# Reading an antibody interface on a Streptomyces DUF7683 protein

A lone arginine stands on a helix beside a patch rich in aspartate and glutamate. Together with neighbouring aromatic rings and valines, they form the site an antibody Fv faces on our target, a DUF7683 domain-containing protein from Streptomyces.

Target sequence: MKYVVVSYDKVSEAVEEETDVSSVGAERLAELIGVPVERLVDAYPLEERHRAALSAWAGLTFAADVYDYFLEVEAD

Starting antibody: VH: QVQLVQSGAEVKKPGASVKVSCKASGYDFDYYFLHWVRQAPGQGLEWIGYIYPLLDYKYYNQKFKNRVTMTRDTSTSTAYMELSRLRSEDTAVYYCARGAPLSSGSRGALGIWGQGTTLTVSS VL: DIQMTQSPSSLSASVGDRVTITCKASQSLIDSGKNYLNWYQQKPGKAPKLLIYAASRLQSGVPSRFSGSGSGTDFTLTISPVQAEDFATYYCQQGIGRHLTFGAGTKLELK

A model of the two together, with the target as the first chain:
Amino acid sequence: MKYVVVSYDKVSEAVEEETDVSSVGAERLAELIGVPVERLVDAYPLEERHRAALSAWAGLTFAADVYDYFLEVEAD
Amino acid sequence: QVQLVQSGAEVKKPGASVKVSCKASGYDFDYYFLHWVRQAPGQGLEWIGYIYPLLDYKYYNQKFKNRVTMTRDTSTSTAYMELSRLRSEDTAVYYCARGAPLSSGSRGALGIWGQGTTLTVSS
Amino acid sequence: DIQMTQSPSSLSASVGDRVTITCKASQSLIDSGKNYLNWYQQKPGKAPKLLIYAASRLQSGVPSRFSGSGSGTDFTLTISPVQAEDFATYYCQQGIGRHLTFGAGTKLELK
């Protein structure tokens, strides 16, 4: 499993950037999203509290007034 | 056996609302995106939106954003789509469909469909 | 929105023919080396049926006479040989964007 933070432009809806956050760990990501780790298999919207945690853990910067952000779980 | 069973046909007047149900069985309802798609007579497929039942996360096609509400009842494994301020052009068959998990490599594929609910909007 | 353009809008074929249907996306459907393009078959009065996912992967229970190919923005569904039960309408659909979009459909008719 590969875990990626994906930004989508709010207007064009196009992907702007993808950042691999697999180093955070599946269990921490699952706890953050609110699903069991074995169910962390899809695309999840990142709310402010999620983005704050990812900023702290992985150093991401977010421009939430311009982009929508998702944690996307991709097949290897 | 994985199934999606939808509520029966509806006849409505313009300006009314309709609420279509989609009952899931044979899988863990909470953990799969459920999509709604409609098809007007003789026309193609139009995506309305989806709901993720566990988190109550919803995303709507902008065309419908002000008239559609998607809800669910996790205790009965049932999703609902309500469309308000109906017009004659809302006459269509409405389908629910289960999306594949992103990690399965079949992103956005709709493998399981309900039987459809016919909505007729006429004066 | 990602626009999906199918061609032709309709075609006629006989049982035993090889037919191809094309689908063009307004932007690339590649993510992490995979093409997120799906194909559906729909018969009158029935729900759509998933045939092909990830551009070329056969859905379980779908006959091998159906195949998908293409990459990026240009995709093809091939039916060879066409059988009597294959007369239906076919839709392509992209799964990479935030919302799903379908092509307008291609009707395959008996010649």
């Amino acid at each position: 499993m590969k875990y990626v933070v994906v930004s989508y432009d709010k207007v064009s809806e196009a992907v702007e950037e993808e950042t691999d956050v697999s180093s955070v760990g599946a269990e921490r990501l699952a706890e953050l999203i609110g699903v069991p780790v074995e169910r962390l298999v899809d695309a999840y919207p990142l709310e402010e509290r999620h983005r704050a945690a990812l900023s702290a853990w992985a150093g991401l910067t977010f421009a939430a007034d311009v982009y929508d952000y998702f944690l996307e779980v991709e097949a290897d | 056996q994985v199934q999606l069973v939808q509520s029966g046909a509806e006849v409505k007047k313009p300006g009314a609302s309709v609420k279509v149900s989609c009952k899931a069985s044979g899988y863990d309802f909470d953990y799969y995106f459920l999509h709604w798609v409609r098809q007007a007579p003789g026309q193609g497929l139009e995506w309305i939106g989806y709901i993720y039942p566990l988190l109550d996360y919803k995303y709507y096609n902008q065309k419908f954003k002000n008239r559609v509400t998607m809800t669910r009842d996790t205790s009965t494994s049932t999703a609902y789509m309500e469309l308000s301020r109906l017009r004659s052009e809302d006459t269509a068959v409405y389908y629910c469909a289960r999306g594949a998990p992103l990690s399965s490599g079949s992103r956005g594929a709709l493998g399981i469909w309900g039987q459809g609910t016919t909505l007729t909007v006429s004066s | 929105d990602i626009q999906m353009t199918q061609s032709p809008s309709s075609l006629s074929a006989s049982v035993g023919d090889r037919v191809t249907i094309t689908c063009k996306a307004s932007q690339s459907l590649i993510d992490s080396g995979k093409n997120y393009l799906n194909w559906y078959q729909q018969k009158p009065g029935k729900a759509p049926k998933l045939l092909i996912y990830a551009a070329s992967r056969l859905q379980s229970g779908v006959p091998s006479r159906f195949s998908g190919s293409g990459s990026g923005t240009d995709f093809t569904l091939t039916i060879s040989p066409v059988q009597a039960e294959d007369f239906a309408t076919y839709y392509c659909q992209q799964g990479i964007g935030r919302h799903l979009t379908f092509g307008a459909g291609t009707k395959l008719e008996l010649k």

All structures and binding outcomes here are computed, not measured. Numbering runs sequentially along each chain. Antibody residues are marked heavy or light, and the rest are the target's. Each trial alters the reference, the best design so far, which changes only when a variant beats it.

## Heavy P101N and L102F

What happens in CDR-H3 with P to N at heavy position 101 and L to F at 102? The variant is expected to be a weaker binder. In the reference, heavy P101 rests on V41, while heavy L102 pairs backbones with V41 and contacts D42, E72 and V73. No reliable pose emerges, and neither replacement can be blamed alone.

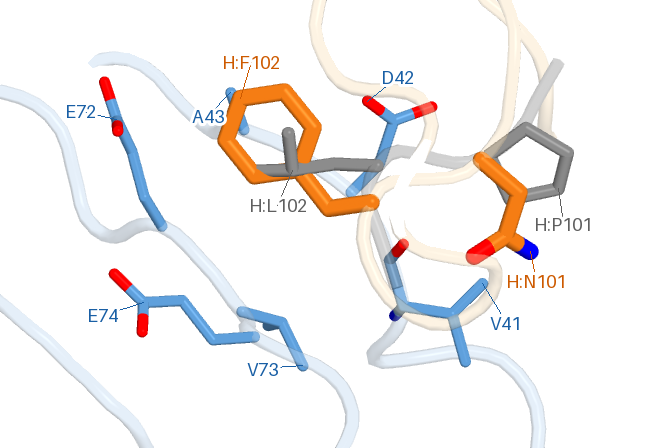
Heavy P101N and L102F near V41, D42, E72 and V73, with old side chains gray, new ones orange and target residues blue. In every panel, a dashed line is a polar contact in that particular model; the text follows the consensus of the predictions, so the two can differ.

## Heavy F33Y and L102P

How about F to Y at heavy position 33, with L to P at 102? We expect a weaker binder. Heavy Y33 adds a hydrogen bond to the A43 backbone, but heavy P102 only grazes V41, and heavy positions 102 and 103 both lose their backbone pairing with it. Proline, lacking an amide hydrogen, is a plausible cause.

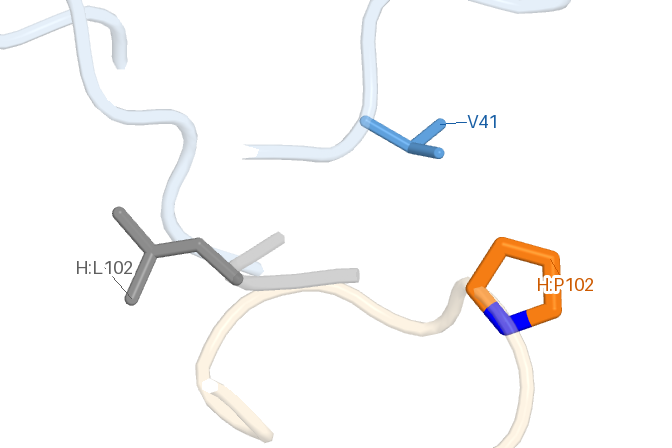
Heavy L102P beside V41, with the old binder overlaid on the new pose.

## Heavy Y31D and light H99K

What follows from Y to D at heavy position 31 and H to K at light position 99? A much weaker binder is expected. Heavy Y31 lies against P36 and R39 in the reference, and light H99 hydrogen-bonds to E13. The variant cannot be placed confidently, so lost ring packing is only a possible explanation.

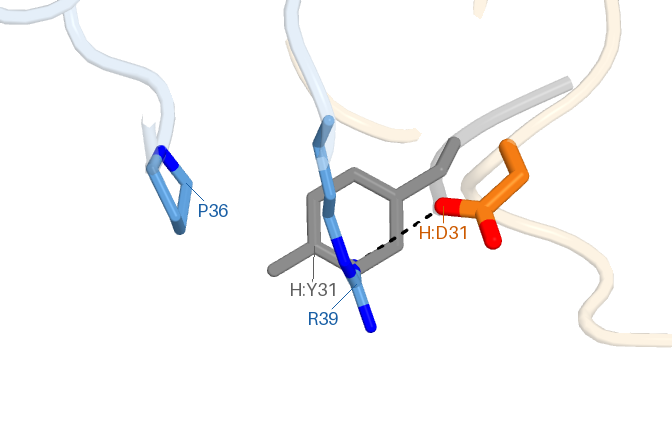
Heavy Y31D with P36 and R39.

## Heavy Y52F

Does Y to F at heavy position 52 matter? It does: this is expected to be a weaker binder. Both rings sit against Y44, and heavy F33 even gains contact with A43, so the contacts leave the result unexplained.

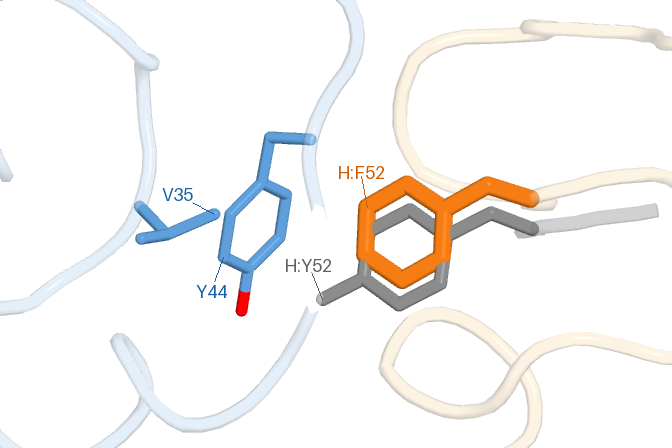
Heavy Y52F near V35 and Y44.

## Heavy S103W

What does S to W at heavy position 103 do? It is expected to give a far weaker binder. The serine nestles among M1, V41 and V73, pairing backbones with both valines. Tryptophan yields no dependable pose, presumably because its bulk prevents such a close approach.

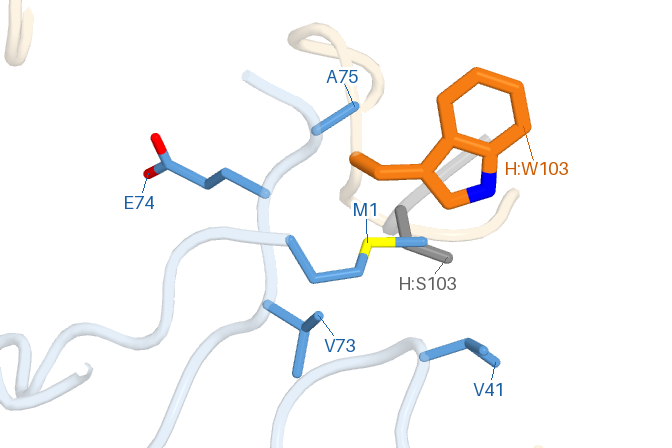
Heavy S103W among M1, V41 and V73.

## Heavy Y31E and Y59R

And Y to E at heavy position 31, with Y to R at 59? Again we expect a much weaker binder. The reference uses these tyrosines to cover P36 and R39 and to hydrogen-bond to E13, respectively. The new charges look complementary on paper, yet no convincing pose results.

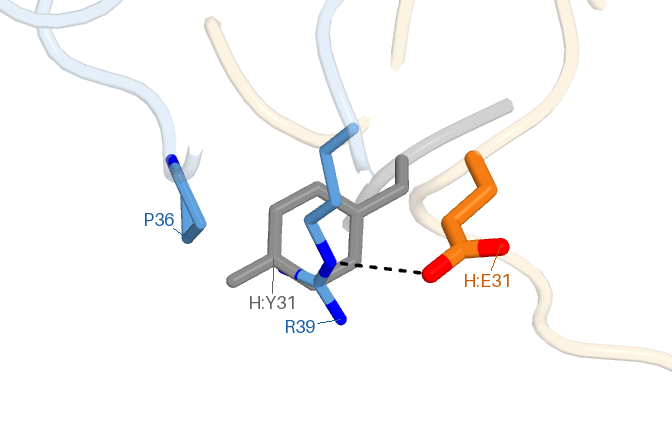
Heavy Y31E beside P36 and R39.

## Heavy D28E and L54D

Where do D to E at heavy position 28 and L to D at 54 lead? The expectation is a far weaker binder. Heavy D28 forms a salt bridge with R39, and heavy L54 touches V35. Lengthening the first or charging the second could disturb the fit, but the variant's pose is too uncertain to tell.

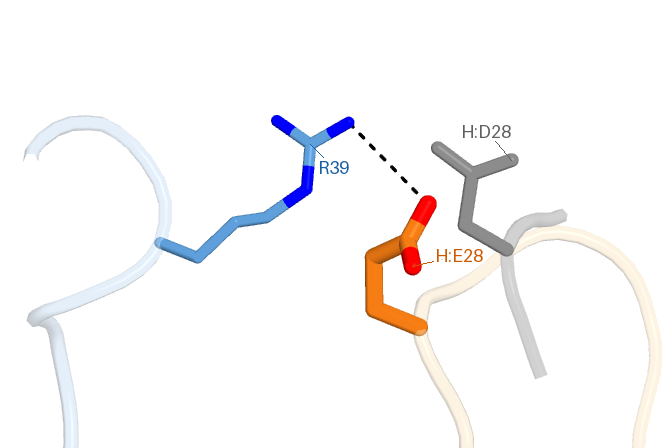
Heavy D28E beside R39.

## Light D31S and G97S

What of D to S at light position 31 and G to S at 97? This pair is expected to make a stronger binder, and it becomes the reference. Light D31 sits close to three like charges, E18, E72 and E74, whereas serine hydrogen-bonds to E18. Light S97 bonds to the E13 backbone, where glycine has no lasting contact. Both reduced repulsion and the new bonds may contribute.

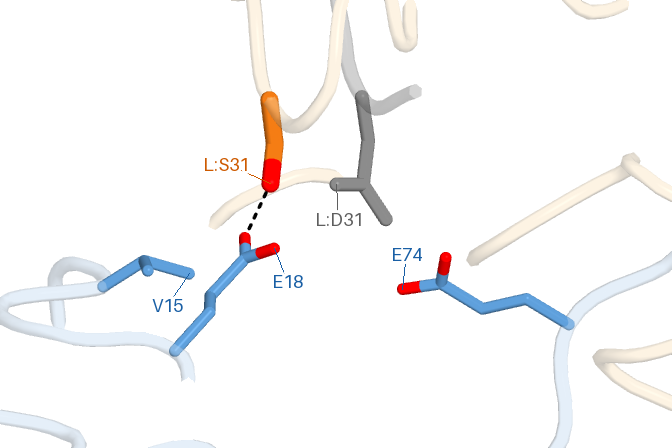
Light D31S near V15, E18 and E74.

## Heavy Y57M

How does Y to M at heavy position 57 fare? A weaker binder is expected. The tyrosine spans P45 and F70, while methionine reaches only P45. A broad ring seems to suit this surface, and a new contact between light I96 and V15 does not compensate.

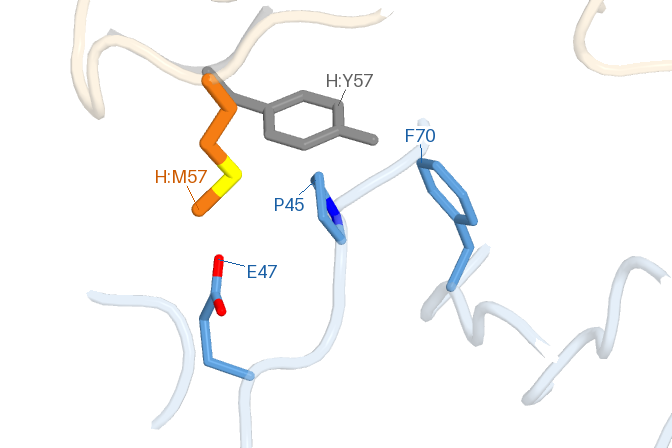
Heavy Y57M with P45 and F70.

## Heavy F33Y

What does F to Y at heavy position 33 do alone? It is expected to produce a much stronger binder and is carried forward. The ring stays against D42 and gains a hydrogen bond to the A43 backbone, probably through its hydroxyl. This suggests that proline caused the loss when the two were paired.

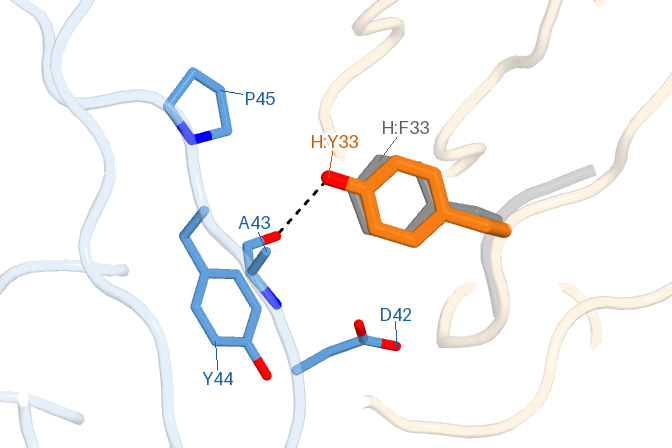
Heavy F33Y beside D42 and A43.

## Heavy Y33V

What if we now make Y to V at heavy position 33? We expect a far weaker binder. Valine scarcely reaches D42 and makes no bond to A43; it appears too short to do either of the tyrosine's jobs.

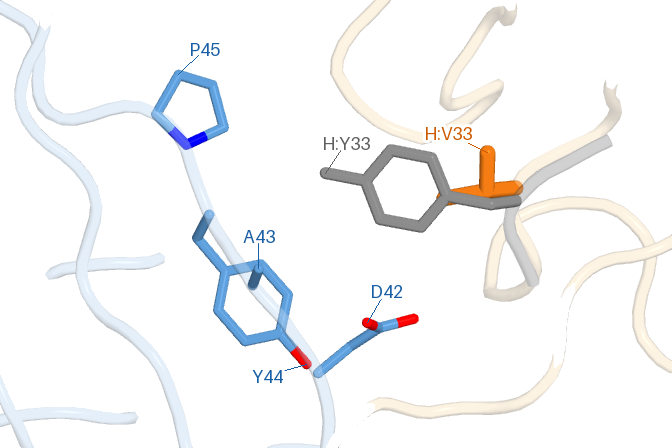
Heavy Y33V near D42 and A43.

## Heavy Y33F and Y57F

What comes of Y to F at both heavy positions 33 and 57? The result is expected to be a weaker binder. The rings keep their contacts with D42, P45 and F70, but the bond to A43 disappears. That points toward heavy position 33, although both hydroxyls go together.

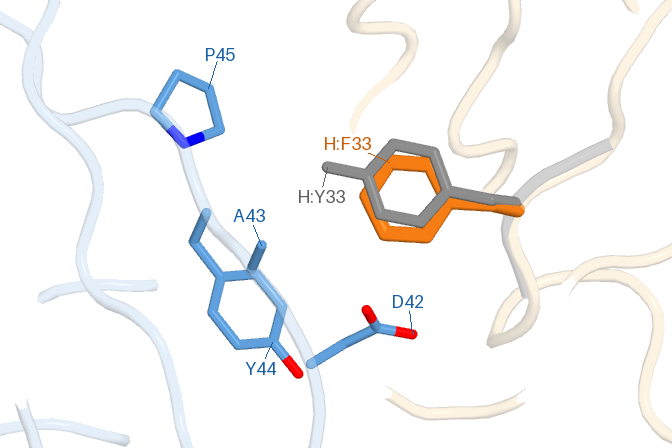
Heavy Y33F with D42, A43 and Y44.

## Heavy L55S

Does L to S at heavy position 55 change anything? Predicted binding stays about level, so the reference stands. Leucine only brushes I33, Y44 and P45, and serine holds no persistent contact, so there is apparently little to lose.

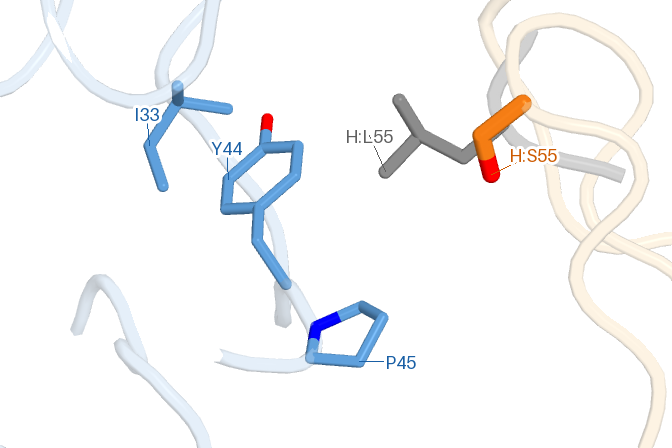
Heavy L55S near I33, Y44 and P45.

## Heavy L55I and G99R

What about L to I at heavy position 55, with G to R at 99? A stronger binder is expected, and both replacements enter the reference. Isoleucine settles against P45, and arginine forms a salt bridge with D42 where glycine offers no stable contact. Together they seem to outweigh the loss of heavy Y31's contact with P36 and heavy S103's with V73.

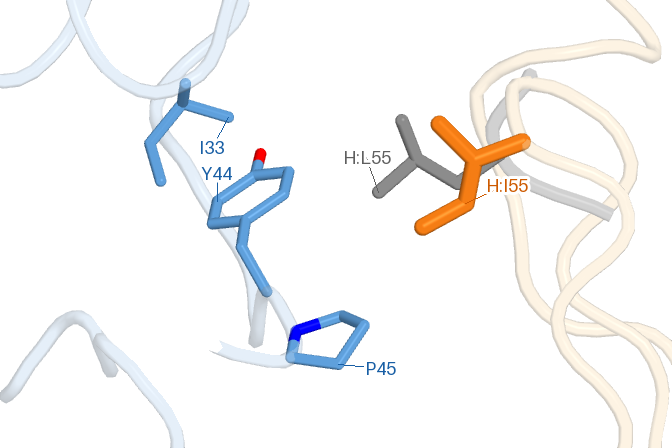
Heavy L55I beside I33, Y44 and P45.

## Heavy Y52L

How does the interface take Y to L at heavy position 52? We expect a similarly strong binder, and tyrosine stays. Leucine also lies against Y44, so a ring seems unnecessary here, which leaves the phenylalanine result a puzzle.

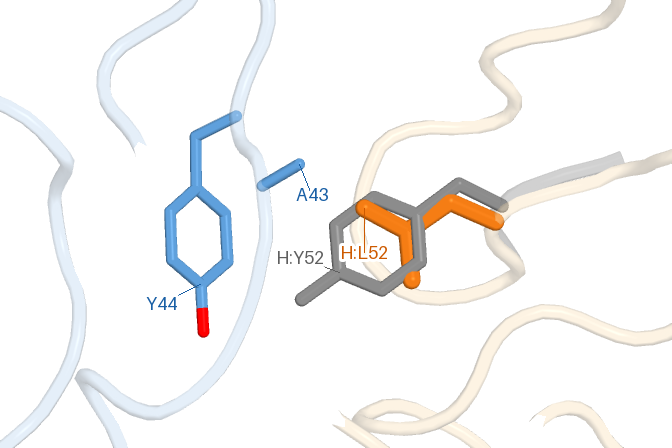
Heavy Y52L with A43 and Y44.

## Heavy Y33F and light L29I

What happens with Y to F at heavy position 33 and L to I at light position 29? Expected binding is about unchanged, and neither is kept. The A43 hydrogen bond goes, but heavy F33 touches A43 and F70 and bonds to D42 through its backbone. Light position 29 has no steady partner either way. In this background, rearranged contacts may make up for the hydroxyl.

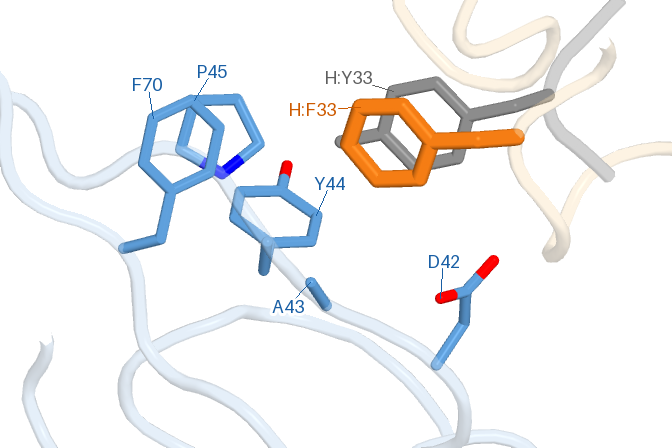
Heavy Y33F among D42, A43 and F70.

## Heavy Y52P

And Y to P at heavy position 52? This is expected to be a much weaker binder. Proline gives up the Y44 contact that tyrosine, phenylalanine and leucine all make. Contacts around D42 shift too, suggesting a disturbance beyond CDR-H2.

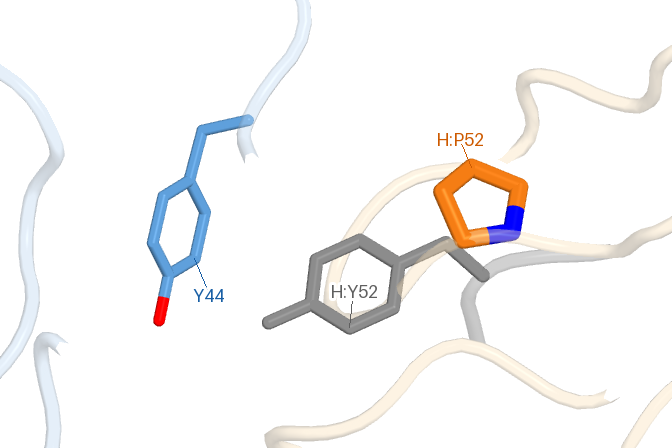
Heavy Y52P beside Y44.

## Heavy Y33L and light R98K

What results from Y to L at heavy position 33 and R to K at light position 98? We expect a weaker binder. Leucine makes a backbone bond to D42 but loses the tyrosine's packing and A43 bond. Lysine keeps most of arginine's contacts, including the D68 salt bridge, so leucine is the likelier cause, though it is not isolated.

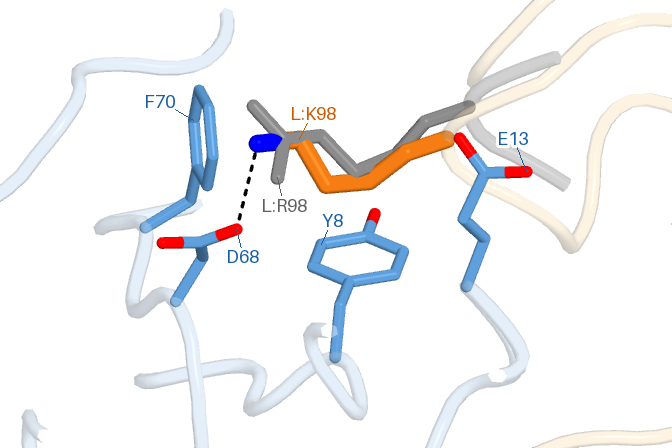
Light R98K with Y8, E13, D68 and F70.

## What this target wants

The best design carries heavy F33Y, L55I and G99R with light D31S and G97S, and is expected to be a far stronger binder than the start.

Its sequence: VH: QVQLVQSGAEVKKPGASVKVSCKASGYDFDYYYLHWVRQAPGQGLEWIGYIYPLIDYKYYNQKFKNRVTMTRDTSTSTAYMELSRLRSEDTAVYYCARRAPLSSGSRGALGIWGQGTTLTVSS VL: DIQMTQSPSSLSASVGDRVTITCKASQSLISSGKNYLNWYQQKPGKAPKLLIYAASRLQSGVPSRFSGSGSGTDFTLTISPVQAEDFATYYCQQGISRHLTFGAGTKLELK

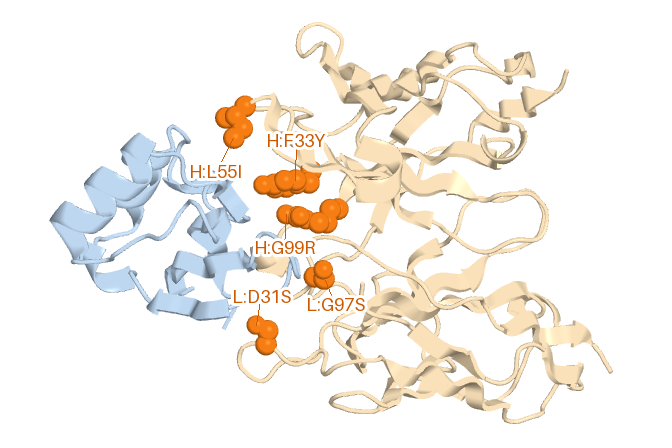
The final complex, with the target pale blue, the antibody pale orange and side chains that differ from the start as orange spheres.

The predictions favor an aromatic ring at heavy position 33, preferably tyrosine bonded to the A43 backbone, although phenylalanine holds level in one background. Nearby they favor a ring at heavy 57 across P45 and F70, and tyrosine or leucine at heavy 52 against Y44. Heavy P101, L102 and the small S103 hold CDR-H3 along V41.

Paired replacements support heavy I55 on P45 with heavy R99 opposite D42, and serines at light 31 and 97 facing the glutamates. The best model also keeps heavy D28 and Y31 on the lone arginine, R39, with heavy R107 and light R98 meeting E72 and D68.

The predictions argue against proline at heavy 52 or 102, tryptophan at heavy 103 and aliphatic side chains at heavy 33. Less certainly, since these come in pairs, they disfavor acids at heavy 31, heavy 54 and light 31.